A leucine on a strand of Late gene activator Pag (Pag), a phage-associated protein, marks this site, with a glutamate, a lysine and an arrest-point for countercharges, an arginine, on the same stretch of strands. The binder is an antibody Fv. Every structure and effect on binding here is computed; none is measured.

Target: MNCPKCSHAAHTRSSVQLSENTKERYNQCQNINCGCTFKSLETVTDIIMCPGKVNPAPPHPSRVTTKTAQGQLWL

Starting antibody: VH: QVQLKESGPGLVAPSQSLSITCTVSGLSHTKYYANWVRQPPGKGLEWLGMIHYLGYIRYNSTLKSRLSISKDNSKSQIFLKMNSLQTIDDARYYCVRDNYDINAFAYWGQGTLVTVSA VL: QAVVTQESALTTSPGETVTLTCRSSTGAVTDENGPNWVQEKPDHLFTGLIGAMGNRVPGVPARFSGSLIGDKAALTITGAQTEDEAIYFCALLLDNEWVFGGGTKLTVL

Modelled complex:
């Protein structure tokens, strides 16, 4: 994520998951000459491809591939 | 000068619902988290859930099925509804407005005592 | 379920420096957990002291400071005063939920 003031890289220091699709981030600019802190929202806008079944890398909840009214969403 | 006031029923019969209204004054900011927290008699604090000013809501996962949080920004009000109350839900219920810039549990109401009894 | 642990009680004297700690059962406390500190005075008077990254709530005295020390969050009161006798709760964001510690009763004698 780029700092909105100086365009240098900014790192997320903490975050709050607001929903399954949206996260609020608290960010710190990595340019020591800027020092900007700022909040941002990150949102999943679309699921393009989703496998029907997800085998857990332990521990992990599971999934299925089928034709459904959900289109290509298989989670 | 920020002021929060909880308004609730006081006494609730078992298996009935609780509705609490938090009215906020002296703080007109459009950006916030609002939280609900309870304290059972002689015990510590339990976070119930929160609402973000954009309408996103998170609940304590152990209570999620019984909780509903909502808001009315035009009246500066935050609402808590809790279903199926039992005596274990006896507590003082607090609304808490944050200081948004630092993600702090900054401003607390006086709390409203809720007792579940037949 | 995640547990947040604090000292049950601490005693200090006016003018002394005292540090309260806050530990998570899930691992080391970091900035991701947004450590918060809240003061309770009689009767049920709650006041936020410290928010994310050790930032003081406006109006909180400068003698209160928040930090990370080792694997824990810490609240340090530098030059404790008799009015600082209170119960202090920490709260950590763990798995997207806020979890409060059991509270530390601070006695100032």
């Amino acid at each position: 994520m780029n700092c909105p003031k100086c365009s240098h890289a900014a790192h997320t220091r903490s975050s709050v998951q607001l929903s399954e699709n949206t996260k609020e981030r608290y960010n710190q600019c990595q340019n020591i000459n800027c020092g900007c802190t700022f909040k941002s929202l990150e949102t999943v806008t679309d699921i393009i491809m989703c496998p029907g079944k997800v085998n857990p890398a332990p521990p992990h909840p599971s999934r299925v591939t089928t034709k459904t009214a959900q289109g290509q969403l298989w989670l | 000068q920020v002021q929060l006031k909880e308004s609730g029923p006081g006494l609730v019969a078992p298996s009935q619902s609780l509705s609490i209204t938090c009215t906020v004054s002296g703080l007109s900011h459009t950006k916030y988290y609002a939280n609900w927290v309870r304290q059972p008699p002689g015990k510590g604090l339990e976070w119930l859930g929160m609402i973000h000013y954009l309408g996103y809501i998170r609940y304590n996962s152990t209570l999620k099925s019984r909780l509903s949080i909502s808001k009315d920004n035009s009246k500066s009000q935050i609402f808590l509804k809790m279903n199926s109350l039992q005596t274990i839900d006896d507590a003082r219920y607090y609304c808490v407005r944050d200081n948004y810039d630092i993600n702090a549990f900054a401003y607390w109401g006086q709390g409203t005592l809720v007792t579940v009894s037949a | 379920q995640a547990v947040v642990t604090q000292e049950s009680a601490l005693t200090t004297s006016p003018g002394e420096t005292v540090t309260l700690t806050c530990r998570s059962s899930t691992g080391a406390v970091t900035d991701e957990n947004g450590p918060n500190w809240v003061q309770e005075k009689p009767d049920h008077l709650f006041t936020g002291l410290i928010g994310a990254m050790g930032n003081r709530v406006p109006g909180v005295p400068a003698r209160f400071s928040g930090s990370l020390i080792g694997d824990k969050a810490a609240l340090t009161i530098t030059g404790a005063q008799t009015e600082d006798e209170a119960i202090y709760f920490c709260a950590l964001l763990l798995d997207n939920e806020w979890v409060f510690g059991g509270g530390t009763k601070l006695t100032v004698l």

H: and L: mark the heavy and light chains, each numbered sequentially; unprefixed residues belong to the target. Initially, heavy-chain loops surround L18 and reach E24 and K39, while light-chain loops meet R13, S14, Q17 and Y26. Each variant is compared with the template, the best design so far.

What happens with H:H52->M in CDR-H2 and L:D31->G in CDR-L1? Prediction: binding weakens. The histidine packs on L18 and hydrogen-bonds to E24, and the aspartate forms a salt bridge with R13. Neither replacement offers the same polar chemistry, although no reliable pose emerges to show which loss matters.

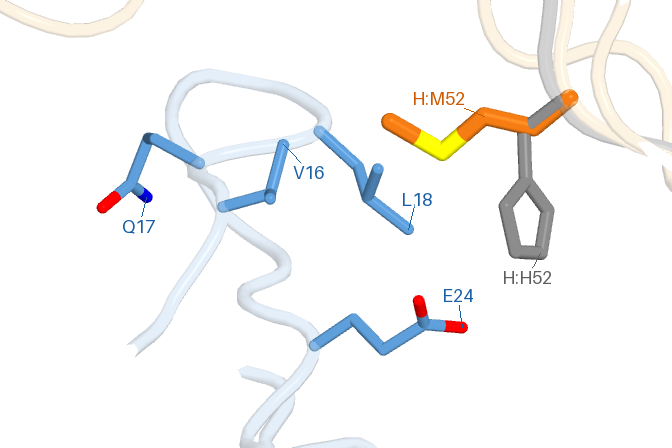
H:H52->M overlaid on the template's pose near L18 and E24, with the old side chain gray, the new one orange and target residues blue. These views use one predicted model apiece and draw its polar contacts as dashes; the text goes by what most predictions agree on, which may be fewer bonds.

How about H:I57->V in CDR-H2 with L:G34->E in CDR-L1? Prediction: affinity is much higher, and this becomes the template. H:57 only grazes L18 either way, but the glutamate packs and hydrogen-bonds on S14, where glycine had no steady contact, making it the likelier contributor. The pose also shifts, bringing H:R58 onto V16 and letting L:N55 hydrogen-bond to Y26.

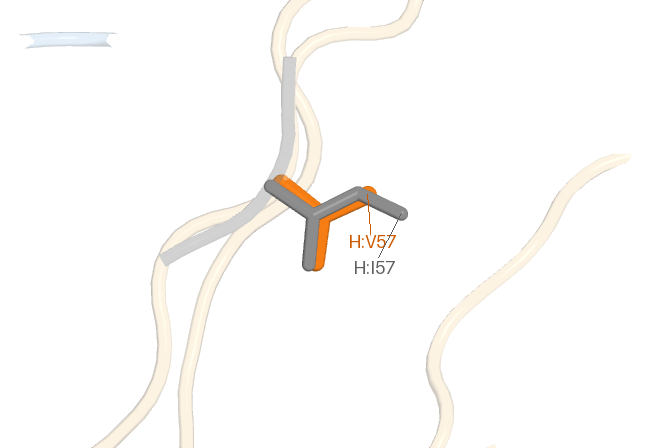
H:I57->V, with no target residue close enough to draw.

What do H:L54->F in CDR-H2 and L:L93->M in CDR-L3 do? Prediction: they destabilize the complex. Phenylalanine packs on L41, which leucine hardly reached, while L:93 trades a glancing contact with S15 for one with V16. The shifted pose adds contacts elsewhere too, so the contacts do not explain the decline.

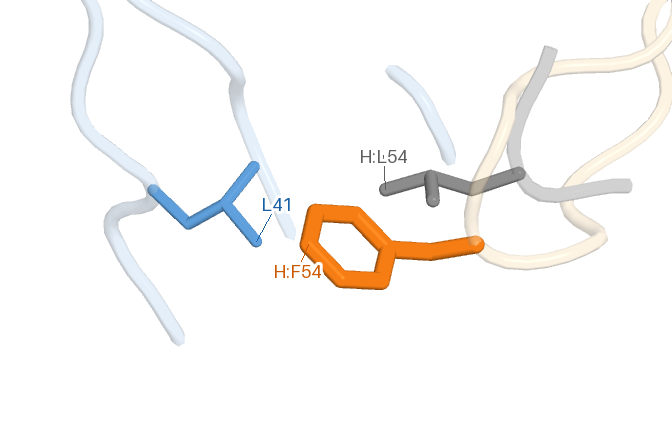
H:L54->F beside L41.

And H:Y56->H with H:Y100->D in CDR-H3? Prediction: the variant binds worse. H:Y56 covers L18, S19 and T22, whereas the smaller histidine keeps only L18. Aspartate loses the backbone hydrogen bond to K39 and scarcely meets that lysine despite its opposite charge. Both positions may need a larger side chain.

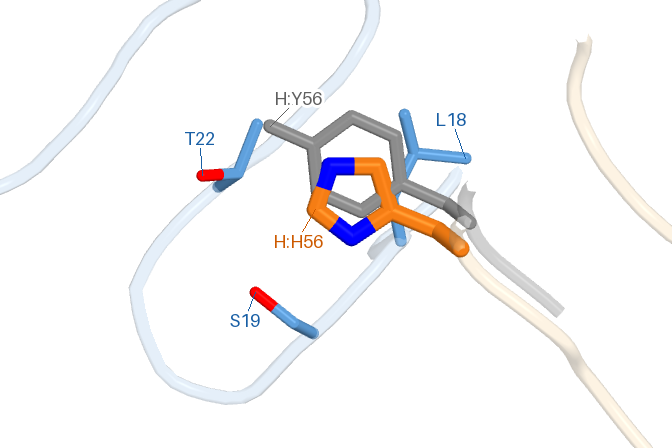
H:Y56->H with L18, S19 and T22.

What follows from H:R58->K and L:G54->M in CDR-L2? Prediction: binding weakens sharply, with no dependable pose. Lysine keeps the charge of an arginine that packs on V16 and L18, but changes its shape. The glycine has no steady target contact, yet its loop may lack room for methionine.

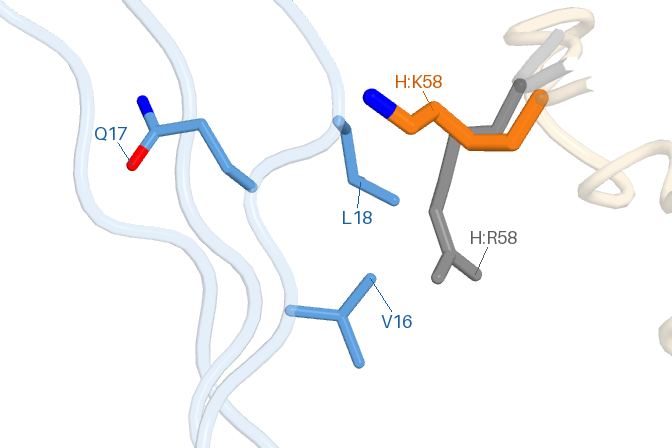
H:R58->K near V16, Q17 and L18.

Where do H:D101->E in CDR-H3 and L:N55->I in CDR-L2 lead? Prediction: affinity is essentially unchanged, and the template stays. Either acid sits at the fringe of Y26. Isoleucine gives up the asparagine's hydrogen bond to Y26, suggesting that this bond is dispensable.

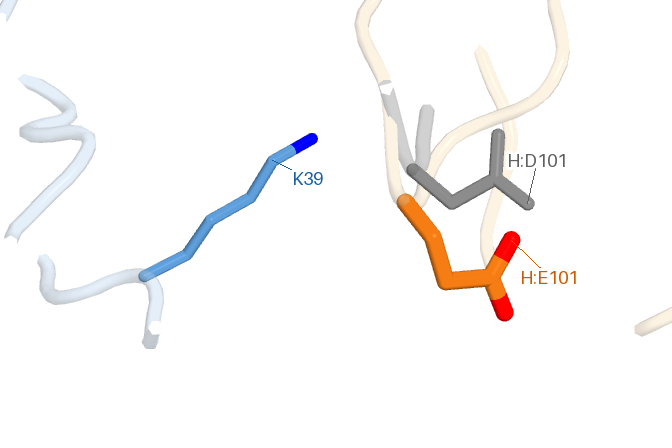
H:D101->E near K39.

What of H:Y56->W with L:N96->V in CDR-L3? Prediction: the complex is greatly destabilized. Tryptophan may be too bulky for the patch of L18, S19 and T22, and valine's side chain cannot replace the asparagine's hydrogen bond to the Q17 backbone. Without a trustworthy pose, both remain conjectures.

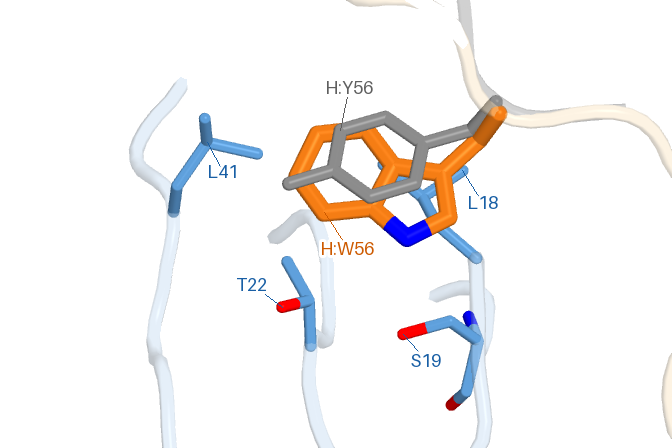
H:Y56->W overlaid on the template's pose near L18, S19, T22 and L41.

How does CDR-L1 take L:T30->N and L:D31->R? Prediction: affinity is lower. L:30 has no steady target contact before or after. Arginine at L:31 packs on R13 but replaces a salt bridge with two neighboring positive charges, so repulsion is the likely cost.

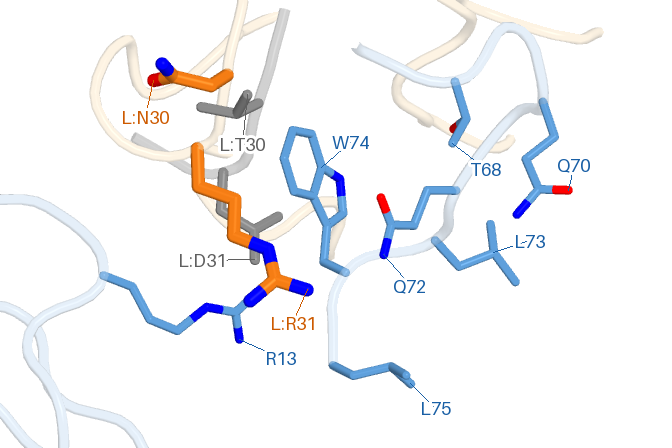
L:D31->R and L:T30->N with R13 and nearby target residues, including W74.

What comes of H:Y33->I in CDR-H1 and L:N33->P in CDR-L1? Prediction: the variant binds far worse and cannot be placed confidently. Isoleucine lacks the hydroxyl for the tyrosine's hydrogen bonds to E24 and K39. L:N33 makes no steady target contact, but proline could distort the loop carrying L:D31 and L:E34.

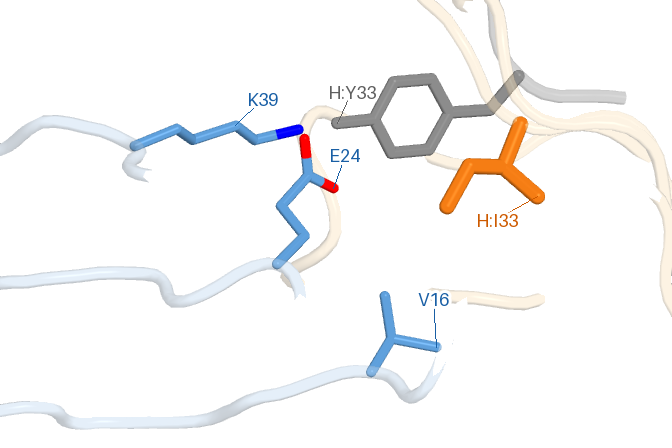
H:Y33->I near V16, E24 and K39.

What if H:Y56->F and H:Y100->L join L:D95->H and L:N96->R in CDR-L3? Prediction: affinity is much lower. These edits alter the packing around L18 and three residues that hydrogen-bond to K39, T65 and Q17, respectively. No credible pose results, and no single edit can be blamed.

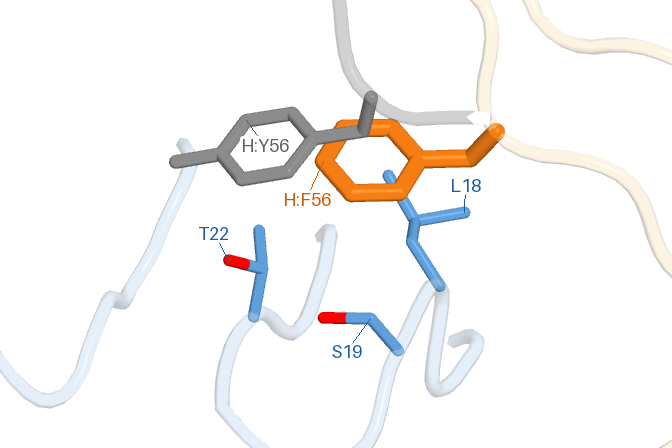
H:Y56->F near L18, S19 and T22.

How does H:L54->F fare alongside L:T30->Y? Prediction: binding weakens. Phenylalanine again packs on L41, while L:30 still finds no steady partner. In the shifted pose, H:Y100 gains a hydrogen bond to E24 and L:N55 loses its bond to Y26. Two declines with H:F54 cast suspicion on it, though neither isolates it.

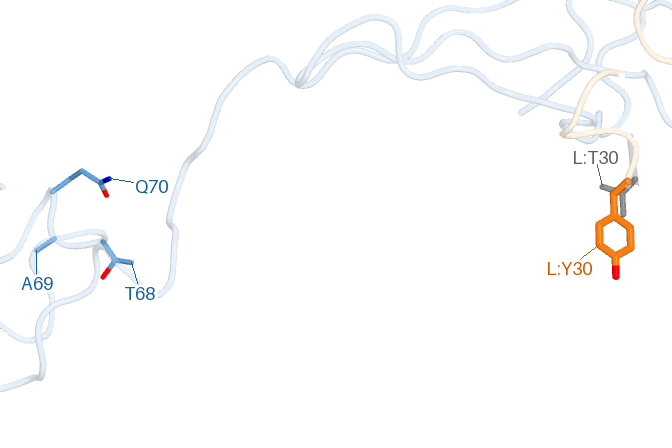
L:T30->Y near T68, A69 and Q70.

And L:V29->R in CDR-L1 with L:L93->P in CDR-L3? Prediction: the complex is strongly destabilized, with no convincing pose. The valine has no steady target contact and the leucine merely brushes S15. They may instead support their loops, which a long charged side chain or a proline could upset.

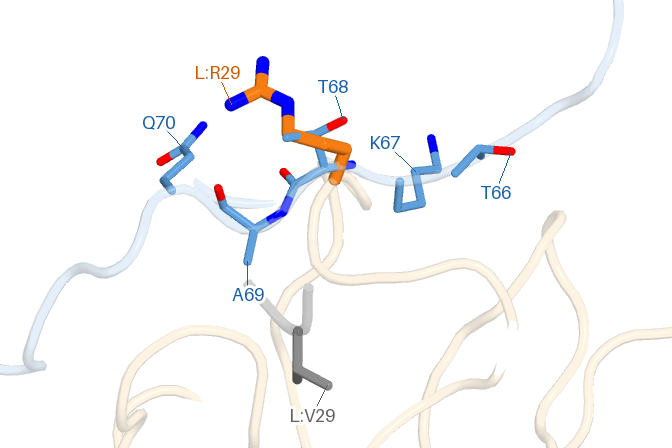
L:V29->R overlaid on the template's pose near target residues T66 through Q70.

What results from H:Y56->F, L:T30->N, L:E32->P and, in CDR-L2, L:M53->F? Prediction: binding strengthens, giving a new template. H:F56 covers L18, S19 and T22 without a hydroxyl. L:F53 keeps methionine's contacts with R13 and Y26 and adds S14; a flat ring plausibly suits the arginine and tyrosine. L:30 and L:32 remain peripheral. As the pose shifts, H:D101 gains a backbone hydrogen bond to Y26 and L:N55 loses its bond there. The credit belongs to the set.

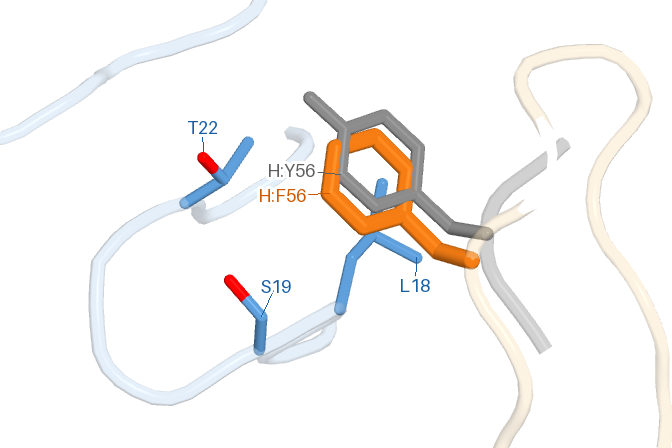
H:Y56->F with L18, S19 and T22.

What about H:Y33->R and H:R58->V? Prediction: the variant binds better and becomes the template. Arginine loses the tyrosine's hydrogen bond to E24, only skimming it and V16. Valine preserves the packing on L18 with a compact, nonpolar side chain. H:H52 and H:Y100 now pack on E24, so the gain may be indirect.

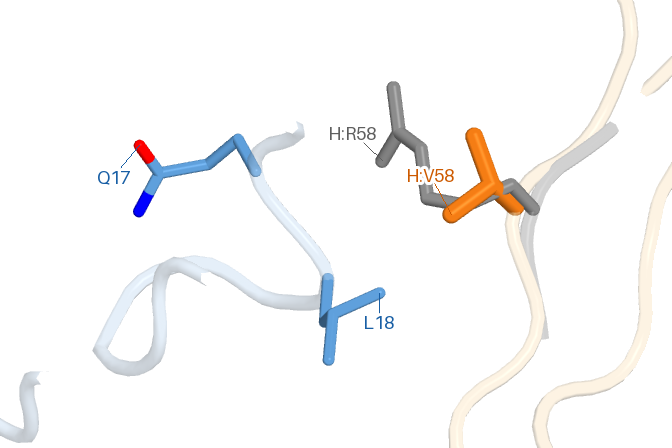
H:R58->V beside Q17 and L18.

What do H:F56->Y and H:Y100->H change? Prediction: affinity holds about level, so the template is kept. Tyrosine covers the same three residues as phenylalanine. Histidine loses the contacts with E24 but retains the packing and backbone bond at K39, adding another hydrogen bond there that may compensate.

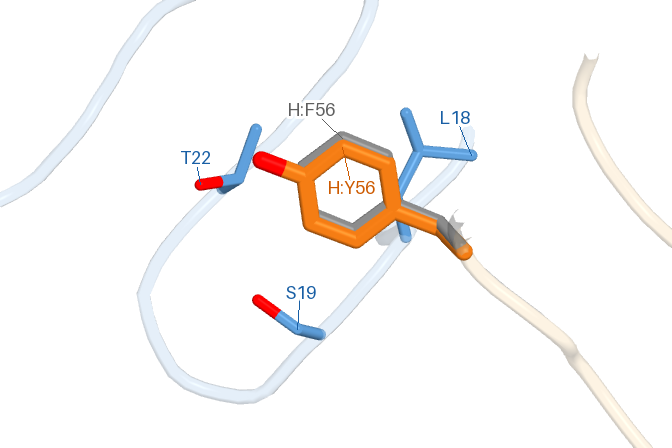
H:F56->Y with L18, S19 and T22.

How do H:V57->L, H:Y100->W, L:F53->D and L:L93->Y work together? Prediction: they weaken binding. H:57 stays marginal, and tryptophan keeps the packing but loses the hydrogen bond to E24. Aspartate gains a salt bridge with R13 while surrendering S14 and Y26. L:Y93 packs on V16 and bonds to the Q17 backbone as L:N96 loses that bond. The shifted H:R33 pairs with E24 but approaches the like-charged K39. The new salt bridges apparently cannot offset these costs.

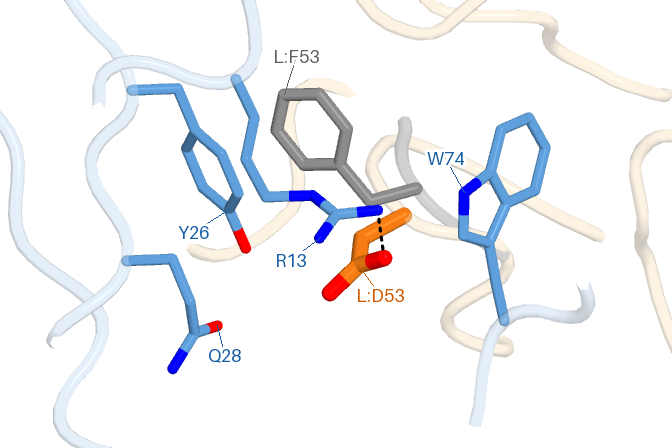
L:F53->D with R13, Y26, Q28 and W74.

What is the effect of H:H52->I and H:D101->Y? Prediction: affinity is far lower. Isoleucine keeps L18 but abandons E24, and H:101 loses its backbone bond to Y26. H:Y100 also loses its hold on E24 and its backbone bond to K39. New packing on V16 and L41 seems a poor exchange for this polar network.

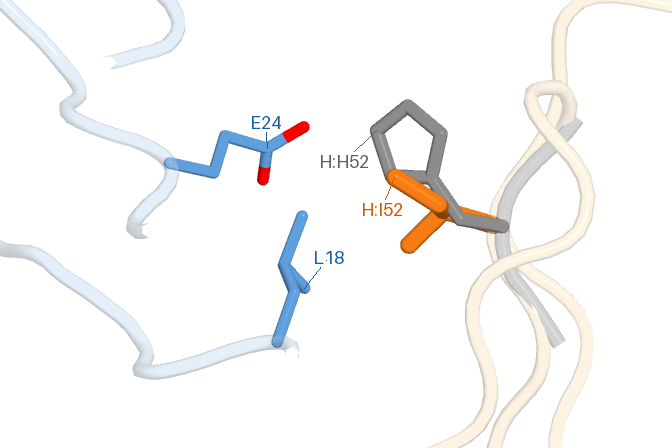
H:H52->I beside L18 and E24.

The best design combines H:Y33->R, H:Y56->F, H:I57->V, H:R58->V, L:T30->N, L:E32->P, L:G34->E and L:M53->F. It is predicted to bind far better than the start, with moderate confidence in the modelled interface.

Final antibody: VH: QVQLKESGPGLVAPSQSLSITCTVSGLSHTKYRANWVRQPPGKGLEWLGMIHYLGFVVYNSTLKSRLSISKDNSKSQIFLKMNSLQTIDDARYYCVRDNYDINAFAYWGQGTLVTVSA VL: QAVVTQESALTTSPGETVTLTCRSSTGAVNDPNEPNWVQEKPDHLFTGLIGAFGNRVPGVPARFSGSLIGDKAALTITGAQTEDEAIYFCALLLDNEWVFGGGTKLTVL

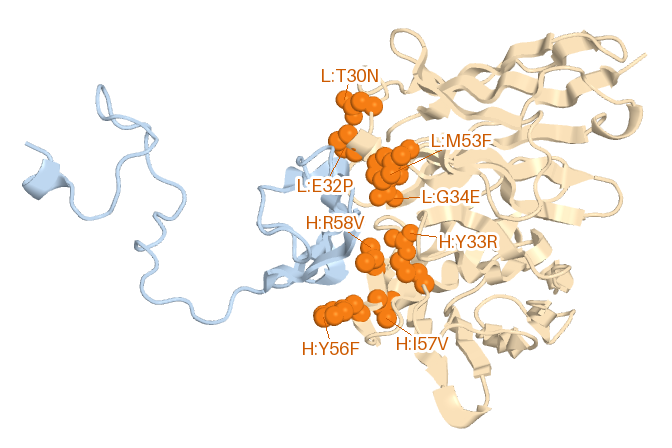
The final complex, with the target pale blue, the binder pale orange and side chains that differ from the start as orange spheres.

What does this target want? Bearing in mind that no edit is tested alone, the predictions favor covering L18 with phenylalanine or tyrosine at H:56, valine at H:58 and histidine at H:52, which also hydrogen-bonds to E24. K39 suits tyrosine or histidine at H:100, supported by H:N103. R13 suits an acid at L:31, S14 a glutamate at L:34, and R13 and Y26 together an aromatic ring at L:53. Hydrogen bonds from L:N96 to the Q17 backbone and from the H:D101 backbone to Y26 complete the interface.

The predictions discourage a positive charge at L:31, nonpolar replacements for H:H52, and phenylalanine at H:54. Proline depends on position: it appears in the best design at L:32, but accompanies large predicted losses at L:33 and L:93.